# An antibody Fv against a cupin domain protein

Target, (S)-ureidoglycine aminohydrolase cupin domain-containing protein: MNDQGILLERNPSPMKLEVMGVENWGIWKKEKSTFPWTYNQQETCYITRGRFIVTPEGGEPMEFRRGDLITFPEGMKCTWEIIEDVEKYYDFQ

Starting antibody Fv: VH: QVQLVQSGAEVKKPGASVKVSCKAFGYTFTNYFMHWVRQAPGQGLEWVGWINLNRGDTNYAQKFQGRVTMTRDTSISTAYMELSRLRSDDTAVYYCARHSYDIPAFDIWGQGTMVTVSS VL: DIQMTQSPSSVSASVGDRVTIACRASESVTDDLNWYQQRPGKAPQLLIYAASNLQSGVPSRFSGSGSGTDFTLTINSLQPEDFATYYCQQVWLSPVTFGGGTKLEIK

A model of the two together, with the target as the first chain:
């Protein structure tokens, strides 16, 4: 967990993804782009394709890629920069 | 105290069904996954399957597919395993065991339920 | 399915001895390998998780090592309560699989 409350696990086991039910989560896709985002709810997501950077407001940029399991905290404001087209599963808390 | 308490021993005839319960105490039931594992007399441990206690999703070992059903009742913090079309080689102690999000292991086990299948 | 092979199947040892138990996976399980102790008539109890992490309340004479396919449980200075059956378990991939067990007997 970083200073902004982002949790990151790289390459979680297939068993963990299975028990979490990732295959039944929502699917999101986004092309190379840059945009602002606000997390009105905590989001947990698993990245199946691409690379991107999330820069929290007032915080340090973090790079994410295929195989990352990420939890973004409720209330975080940030900028997303998609470097390679992203596909992910996601679930809100 | 954190514990899992299972239902009592069962004696069944071939062809019958059995439903074993596993009640959780001392923690938030839906924050965990529940596995079922059996052990025939004098034998090792055999995984039966798991249930996501929050969502209700299940995964069963292929050997039990079509004969096992795992359910839960979140209002009473209880998981269930039902095994149908029983045969003598289903005689075993059946354990429930919780699987935590943080620790990739079965950290708490029920005391076991002996199921005896005999004519 | 990932097959787990334990060796030896049984070992005879004295109080104070050092014992090692091996576990081999048929394919890599990374460090998602756990060890359990089972006393006769009792449920298994977690000793070691993620190959080398000691579960809370487990004596420090127990240790685990290895990664990938080859793992070892070590018990230093055996105590009378350590005579039990030990199982390894992988939780990397469904179906969850256990080793065949190692029975540790006194003498």
């Amino acid at each position: 967990m970083n200073d902004q409350g982002i949790l990151l696990e790289r390459n979680p086991s297939p068993m963990k993804l299975e028990v979490m039910g990732v295959e039944n989560w929502g699917i999101w896709k986004k092309e190379k782009s840059t945009f602002p985002w606000t997390y009105n709810q905590q989001e947990t997501c698993y990245i199946t394709r691409g690379r991107f950077i999330v820069t929290p407001e007032g915080g340090e940029p973090m790079e994410f890629r295929r195989g990352d399991l990420i939890t973004f905290p409720e209330g975080m404001k940030c900028t997303w920069e998609i470097i390679e087209d992203v596909e992910k599963y996601y679930d809100f808390q | 105290q954190v514990q899992l308490v299972q239902s009592g021993a069962e004696v069944k005839k071939p062809g019958a069904s059995v439903k074993v319960s596993c009640k959780a105490f001392g923690y938030t039931f839906t924050n965990y996954f529940m596995h079922w594992v059996r052990q025939a007399p004098g034998q090792g441990l055999e995984w039966v399957g798991w249930i996501n206690l929050n969502r209700g999703d299940t995964n069963y070992a292929q050997k039990f597919q079509g004969r096992v059903t795992m359910t839960r009742d979140t209002s009473i913090s209880t998981a269930y395993m039902e095994l149908s079309r029983l045969r003598s080689d289903d005689t075993a102690v059946y354990y429930c065991a919780r699987h935590s999000y943080d620790i990739p292991a079965f950290d708490i086990w029920g005391q076991g339920t002996m199921v005896t299948v005999s004519s | 399915d990932i097959q787990m092979t334990q060796s030896p199947s049984s070992v005879s040892a004295s109080v104070g001895d050092r014992v090692t138990i091996a576990c081999r996976a048929s394919e890599s399980v990374t460090d998602d390998l756990n060890w359990y102790q089972q006393r006769p008539g009792k449920a298994p109890q977690l000793l070691i998780y993620a190959a080398s992490n000691l579960q809370s309340g487990v004596p420090s004479r127990f240790s685990g090592s290895g990664s990938g396919t080859d793992f070892t449980l070590t018990i230093n200075s055996l105590q009378p309560e350590d005579f039990a059956t030990y199982y390894c378990q992988q939780v990397w991939l469904s179906p969850v699989t256990f080793g065949g067990g190692t029975k540790l007997e006194i003498k």

The site centres on a helical stretch of the target, where hydrophobic Pro14, Met15, Val19 and Met20 lie among charged Lys16 and Glu18. In the starting design, the heavy-chain loops gather around Glu18, Val19 and Met20, while CDR-L3 meets Ser13, Pro14, Met15 and Glu18. Residues are numbered sequentially along each chain, not by an antibody scheme.

All structures and binding effects here are computed, not measured in a laboratory. Each step tests one mutation against the baseline, the best design up to that point.

## CDR-L3 and CDR-H2 around the helix

What does light-chain W92Y do in CDR-L3?

Predicted binding is stronger, and the mutation enters the baseline. Like the tryptophan, the tyrosine rests against the target's Ser13 and Pro14 and shares a backbone-to-backbone hydrogen bond with Met15, a bond that needs no particular side chain. The smaller ring may fit more easily, but the unchanged contacts do not explain the gain.

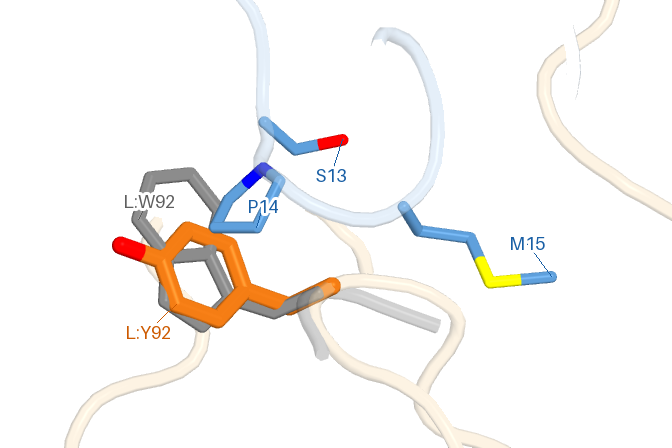
Light-chain W92Y, with the old side chain in gray, the new one in orange, and target Ser13, Pro14 and Met15 in blue. Each close-up shows one of several predicted models, with close polar atoms joined by dashes; the text counts only contacts that most of the models share.

How does the design respond to heavy-chain D57Y in CDR-H2?

It has stronger predicted binding, so Tyr57 is carried forward. The aspartate only grazes the target's Gly21, whereas the tyrosine lies against Gly21 and Asn24. Glycine leaves its backbone exposed, which probably suits a flat ring. The gain comes even though heavy-chain Trp50 and Asn59 lose hydrogen bonds to target Glu18, and light-chain Tyr92 loses contact with target Ser13.

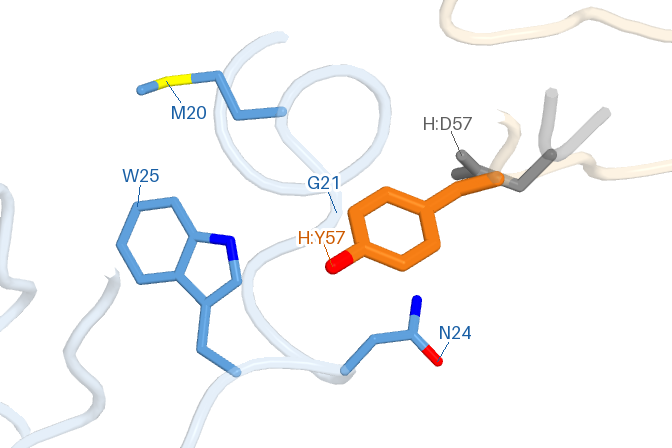
Heavy-chain D57Y beside target Met20, Gly21, Asn24 and Trp25.

What happens with heavy-chain W50R, in the same loop?

Predicted binding becomes far weaker, and Trp50 stays. The tryptophan covers the target's Glu18 and Val19 with a broad, rigid ring. The arginine variant cannot be placed reliably on the target, so its contacts are unknown. A flexible, charged chain is plausibly a poor substitute for that surface.

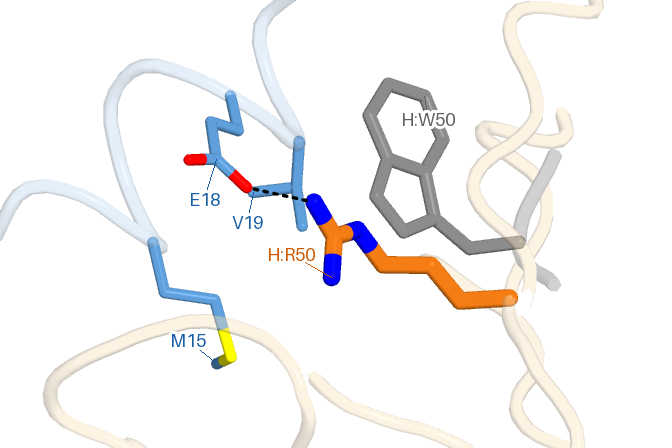
Heavy-chain W50R with target Met15, Glu18 and Val19.

## The loops over Val19, Met20 and Pro14

What is the effect of heavy-chain Y101F in CDR-H3?

Predicted binding is about the same, and the baseline keeps its tyrosine. Tyr101 leans on the target's Met20. Phenylalanine, which lacks the hydroxyl, touches both Met20 and Lys16, and heavy-chain Tyr57 also reaches target Met20. The hydroxyl appears dispensable, and the added contacts bring no clear benefit.

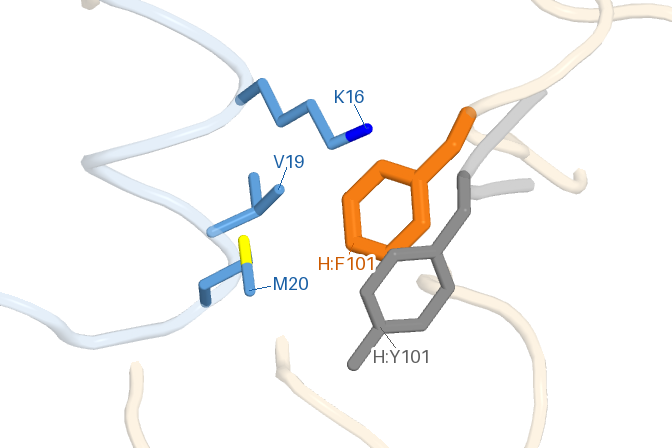
Heavy-chain Y101F near target Lys16, Val19 and Met20.

How does heavy-chain F33V fare in CDR-H1?

This step makes predicted binding stronger, and Val33 joins the baseline. Phenylalanine spans the target's Val19 and Met20, while valine touches only Val19. Meanwhile, heavy-chain Tyr101 gains contact with that same target valine. One reading is that a compact side chain lets the neighbouring loop settle around Val19, which outweighs the lost reach.

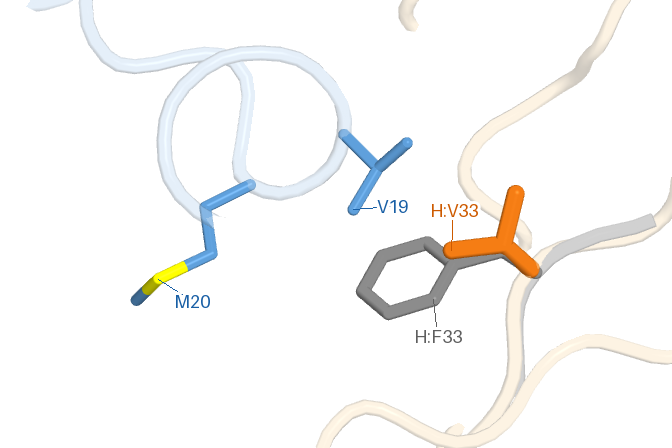
Heavy-chain F33V next to target Val19 and Met20.

What follows from light-chain L93D in CDR-L3?

There is little change in predicted binding, so Leu93 remains. Both side chains sit against the target's Pro14. Aspartate also brings a negative charge close to target Glu18, while light-chain Tyr92 regains contact with target Ser13. These effects may offset each other, or both may be small.

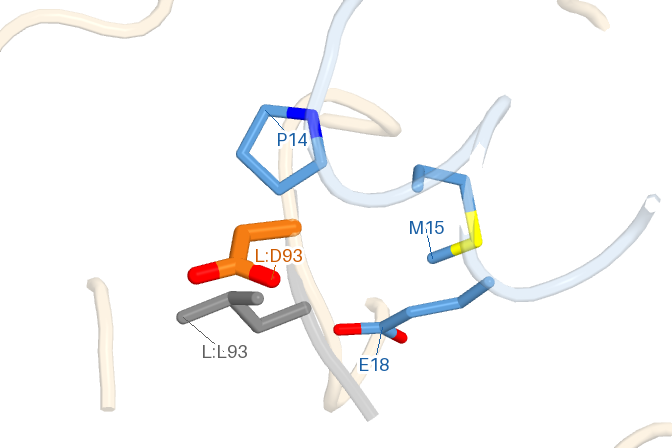
Light-chain L93D with target Pro14, Met15 and Glu18.

What does heavy-chain Y101F do now that heavy-chain Val33 is in place?

Again predicted binding holds about level, and Tyr101 is retained. In this setting, either ring lies across the target's Val19 and Met20. A similar result on two baselines supports the idea that the hydroxyl contributes little at this hydrophobic patch.

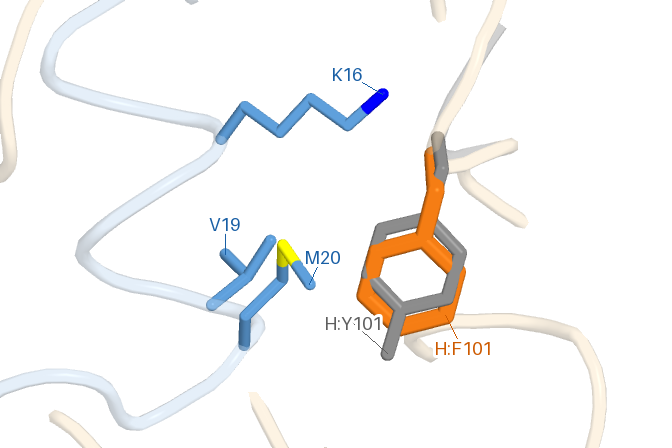
Heavy-chain Y101F alongside target Lys16, Val19 and Met20.

## Heavy-chain positions facing Glu18 and Val19

What comes of heavy-chain W50K in CDR-H2?

The result is much weaker predicted binding, and the baseline keeps Trp50. Lysine stays against the target's Glu18 and forms a salt bridge with it, but gives up the tryptophan's contact with Val19. Heavy-chain Asn52 also loses its hydrogen bond to the Val19 backbone, and heavy-chain Tyr57 leaves target Gly21.

New contacts with target Ser13, a hydrogen bond from light-chain Asp32 and packing from light-chain Tyr92, do not compensate. Together with the arginine result, this suggests that covering Val19 with a ring matters more here than matching the charge of Glu18.

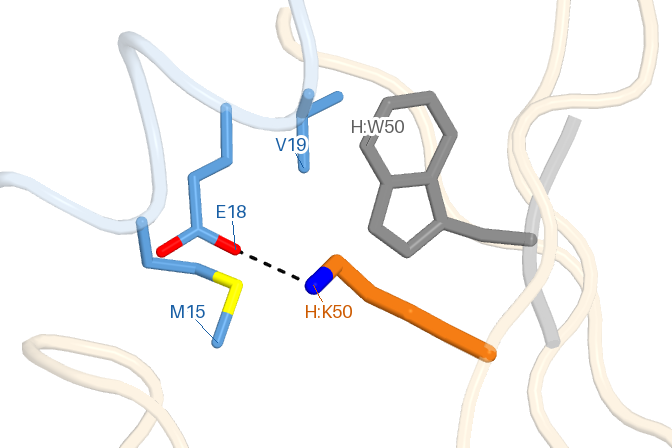
Heavy-chain W50K beside target Met15, Glu18 and Val19.

How does heavy-chain V33E in CDR-H1 compare with the baseline?

Its predicted binding is far weaker, so it is set aside. Glutamate still touches the target's Val19, as valine does. Elsewhere, heavy-chain Asn59 gains a hydrogen bond to target Glu18, heavy-chain Tyr101 reaches target Lys16, and light-chain Tyr92 meets target Ser13. The likely cost is that a carboxylate pressed against a hydrophobic residue sheds water without finding a partner for its charge.

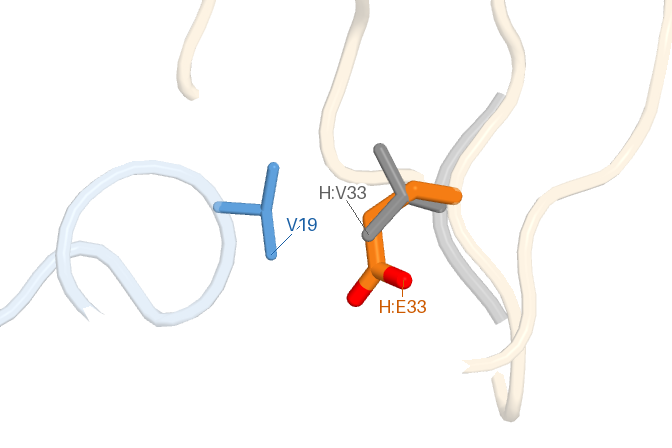
Heavy-chain V33E with target Val19.

And heavy-chain V33L, at the same position?

Predicted binding is much weaker here too, and Val33 stays. Leucine keeps the contact with target Val19, but heavy-chain His99 loses its own. Light-chain Tyr92 and Val96 pick up target Ser13 and Met15, respectively.

Hydrophobic character alone is evidently not enough. Valine ranks above phenylalanine, glutamate and leucine, perhaps because its short, beta-branched shape leaves room for CDR-H3 beside Val19.

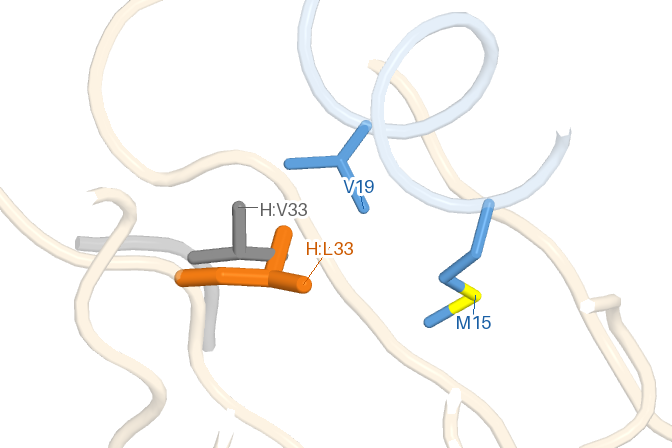
Heavy-chain V33L near target Met15 and Val19.

## CDR-L3 and CDR-H3 along the hydrophobic surface

What happens when CDR-L3 carries light-chain V91W?

The mutation gives weaker predicted binding and is not kept. Valine scarcely reaches the target's Met15, whereas tryptophan presses against it. Aromatic rings often pair well with methionine, so this contact does not explain the loss. The bulky ring may be hard to accommodate among the antibody's own loops.

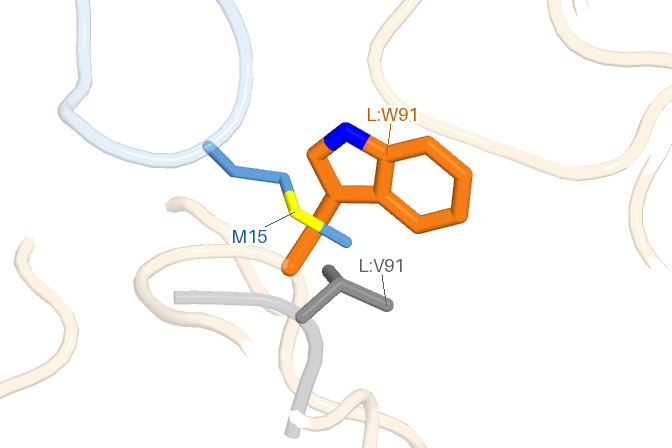
Light-chain V91W next to target Met15.

How does heavy-chain Y101L play out in CDR-H3?

It leaves predicted binding roughly unchanged, and the tyrosine remains. Tyr101 covers the target's Val19 and Met20, while leucine meets Lys16 and Met20. Tyrosine, phenylalanine and leucine all offer Met20 a nonpolar surface, which suggests that this position does not need an aromatic ring.

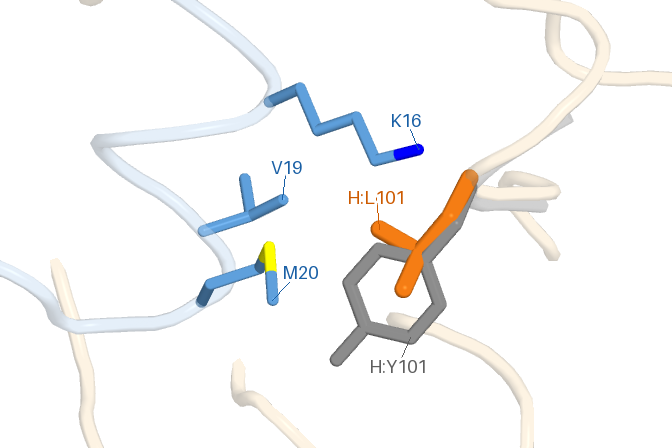
Heavy-chain Y101L with target Lys16, Val19 and Met20.

What about light-chain L93F in CDR-L3?

Predicted binding hardly moves, so the baseline retains Leu93. Phenylalanine rests on the target's Pro14 just as leucine does. A salt bridge appears between heavy-chain Asp102 and target Lys16, without an evident advantage. With leucine, aspartate and phenylalanine performing alike, light-chain position 93 seems tolerant of both shape and charge.

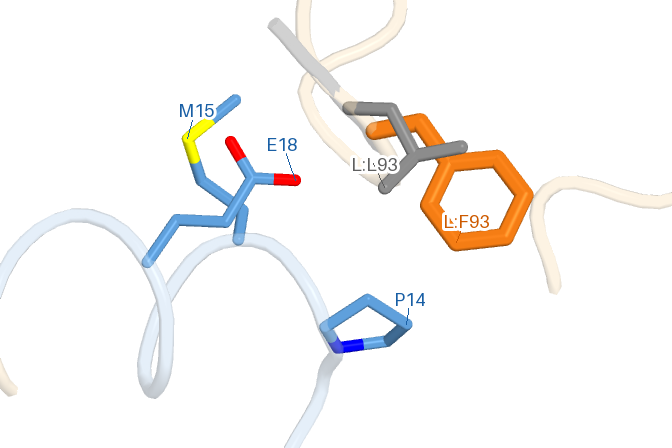
Light-chain L93F beside target Pro14, Met15 and Glu18.

## The contacts at Gly21 and Glu18

Where does heavy-chain Y57N in CDR-H2 leave the design?

Far weaker predicted binding follows, and Tyr57 is kept. In this baseline, the tyrosine stretches across the target's Met20, Gly21 and Asn24. Asparagine merely brushes Glu18, Gly21 and Asn24, and renewed contact between light-chain Tyr92 and target Ser13 does not make up the difference. Both aspartate and asparagine fall behind tyrosine here, probably because a short polar side chain cannot cover this surface.

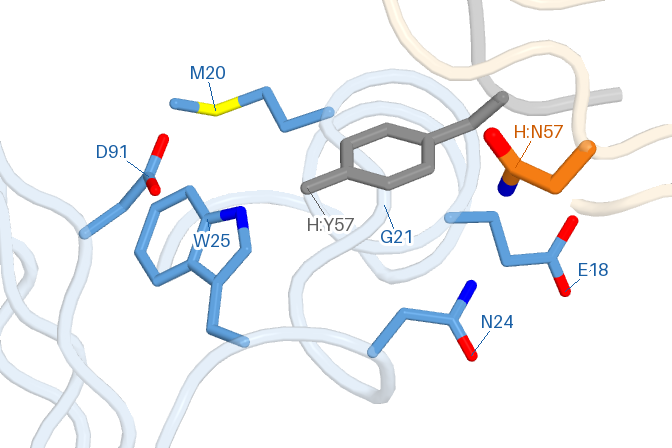
Heavy-chain Y57N among target Glu18, Met20, Gly21, Asn24, Trp25 and Asp91.

What is the result of light-chain S94I in CDR-L3?

With isoleucine, predicted binding is weaker, so Ser94 stays. Serine hydrogen-bonds to the target's Glu18 through its backbone and side chain. Isoleucine trades those bonds for packing against Met15 and Glu18, and light-chain Val91 and Val96 also close in on target Met15. The added nonpolar contact apparently cannot repay the carboxylate's loss of a polar partner.

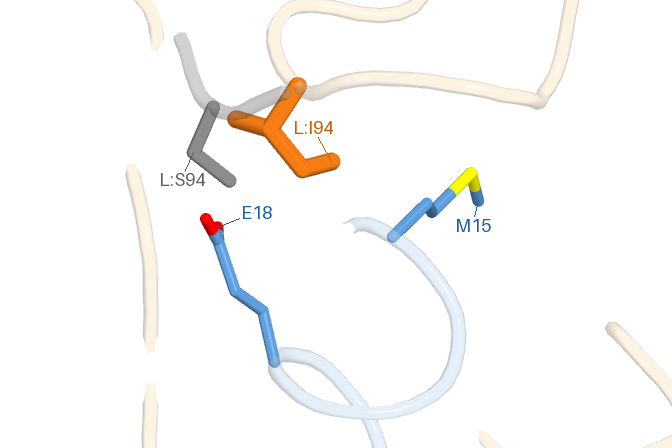
Light-chain S94I with target Met15 and Glu18.

How does light-chain S94N behave at that position?

Predicted binding is about equal to that of the baseline, which keeps its serine. Asparagine lacks the backbone bond but still hydrogen-bonds to the target's Glu18, and it lies against both Met15 and Glu18. Light-chain Tyr92 and Val96 gain contact with target Ser13 and Met15, respectively. Since isoleucine touches the same target residues as asparagine and loses ground, the hydrogen bond is the likely distinction.

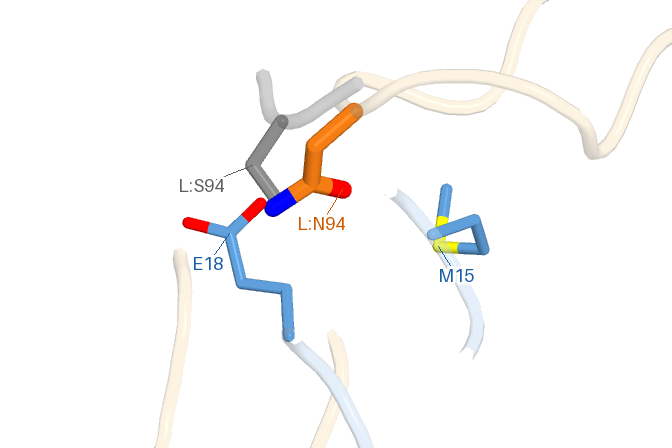
Light-chain S94N near target Met15 and Glu18.

## The interface as a whole

The best design overall: VH: QVQLVQSGAEVKKPGASVKVSCKAFGYTFTNYVMHWVRQAPGQGLEWVGWINLNRGYTNYAQKFQGRVTMTRDTSISTAYMELSRLRSDDTAVYYCARHSYDIPAFDIWGQGTMVTVSS VL: DIQMTQSPSSVSASVGDRVTIACRASESVTDDLNWYQQRPGKAPQLLIYAASNLQSGVPSRFSGSGSGTDFTLTINSLQPEDFATYYCQQVYLSPVTFGGGTKLEIK

It carries light-chain W92Y, heavy-chain D57Y and heavy-chain F33V. Its predicted binding is far stronger than that of the starting design, and its interface is modelled with moderate confidence.

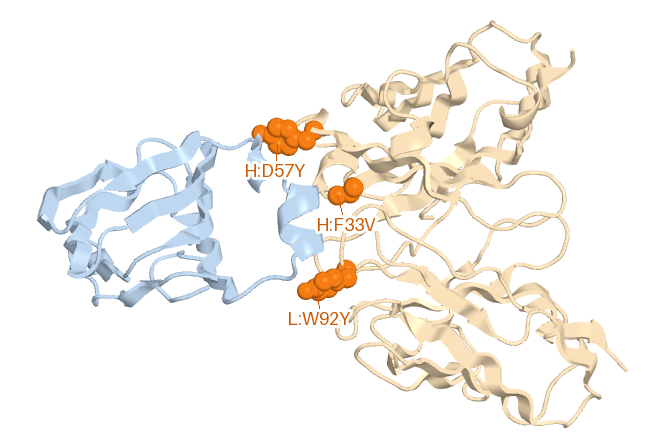
The whole final complex, with the target in pale blue, the binder in pale orange and the side chains that differ from the start as orange spheres.

The predictions favor a close, largely nonpolar fit around the target's Val19, built from compact heavy-chain Val33 and broad heavy-chain Trp50, with the ring of heavy-chain Tyr57 extending over target Met20, Gly21 and Asn24. Other heavy-chain residues support this in the model, though no step tests them: Asn52 hydrogen-bonds to the target's Val19 backbone, His99 touches target Met15 and Val19, and Arg55 forms a salt bridge with Asp91 on a target strand.

On the light chain, they favor tyrosine over tryptophan at position 92, beside target Pro14, and a small hydrogen-bond donor such as serine or asparagine at 94, facing target Glu18. Light-chain position 93 accepts varied chemistry, and heavy-chain position 101 accepts tyrosine, phenylalanine or leucine.

The choices to avoid for predicted binding are lysine or arginine at heavy-chain 50, longer or charged side chains at heavy-chain 33, short polar ones at heavy-chain 57, tryptophan at light-chain 91 and isoleucine at light-chain 94. An extra contact or salt bridge is not by itself a sign of stronger predicted binding, especially if it comes at the expense of the fit around the target's Val19.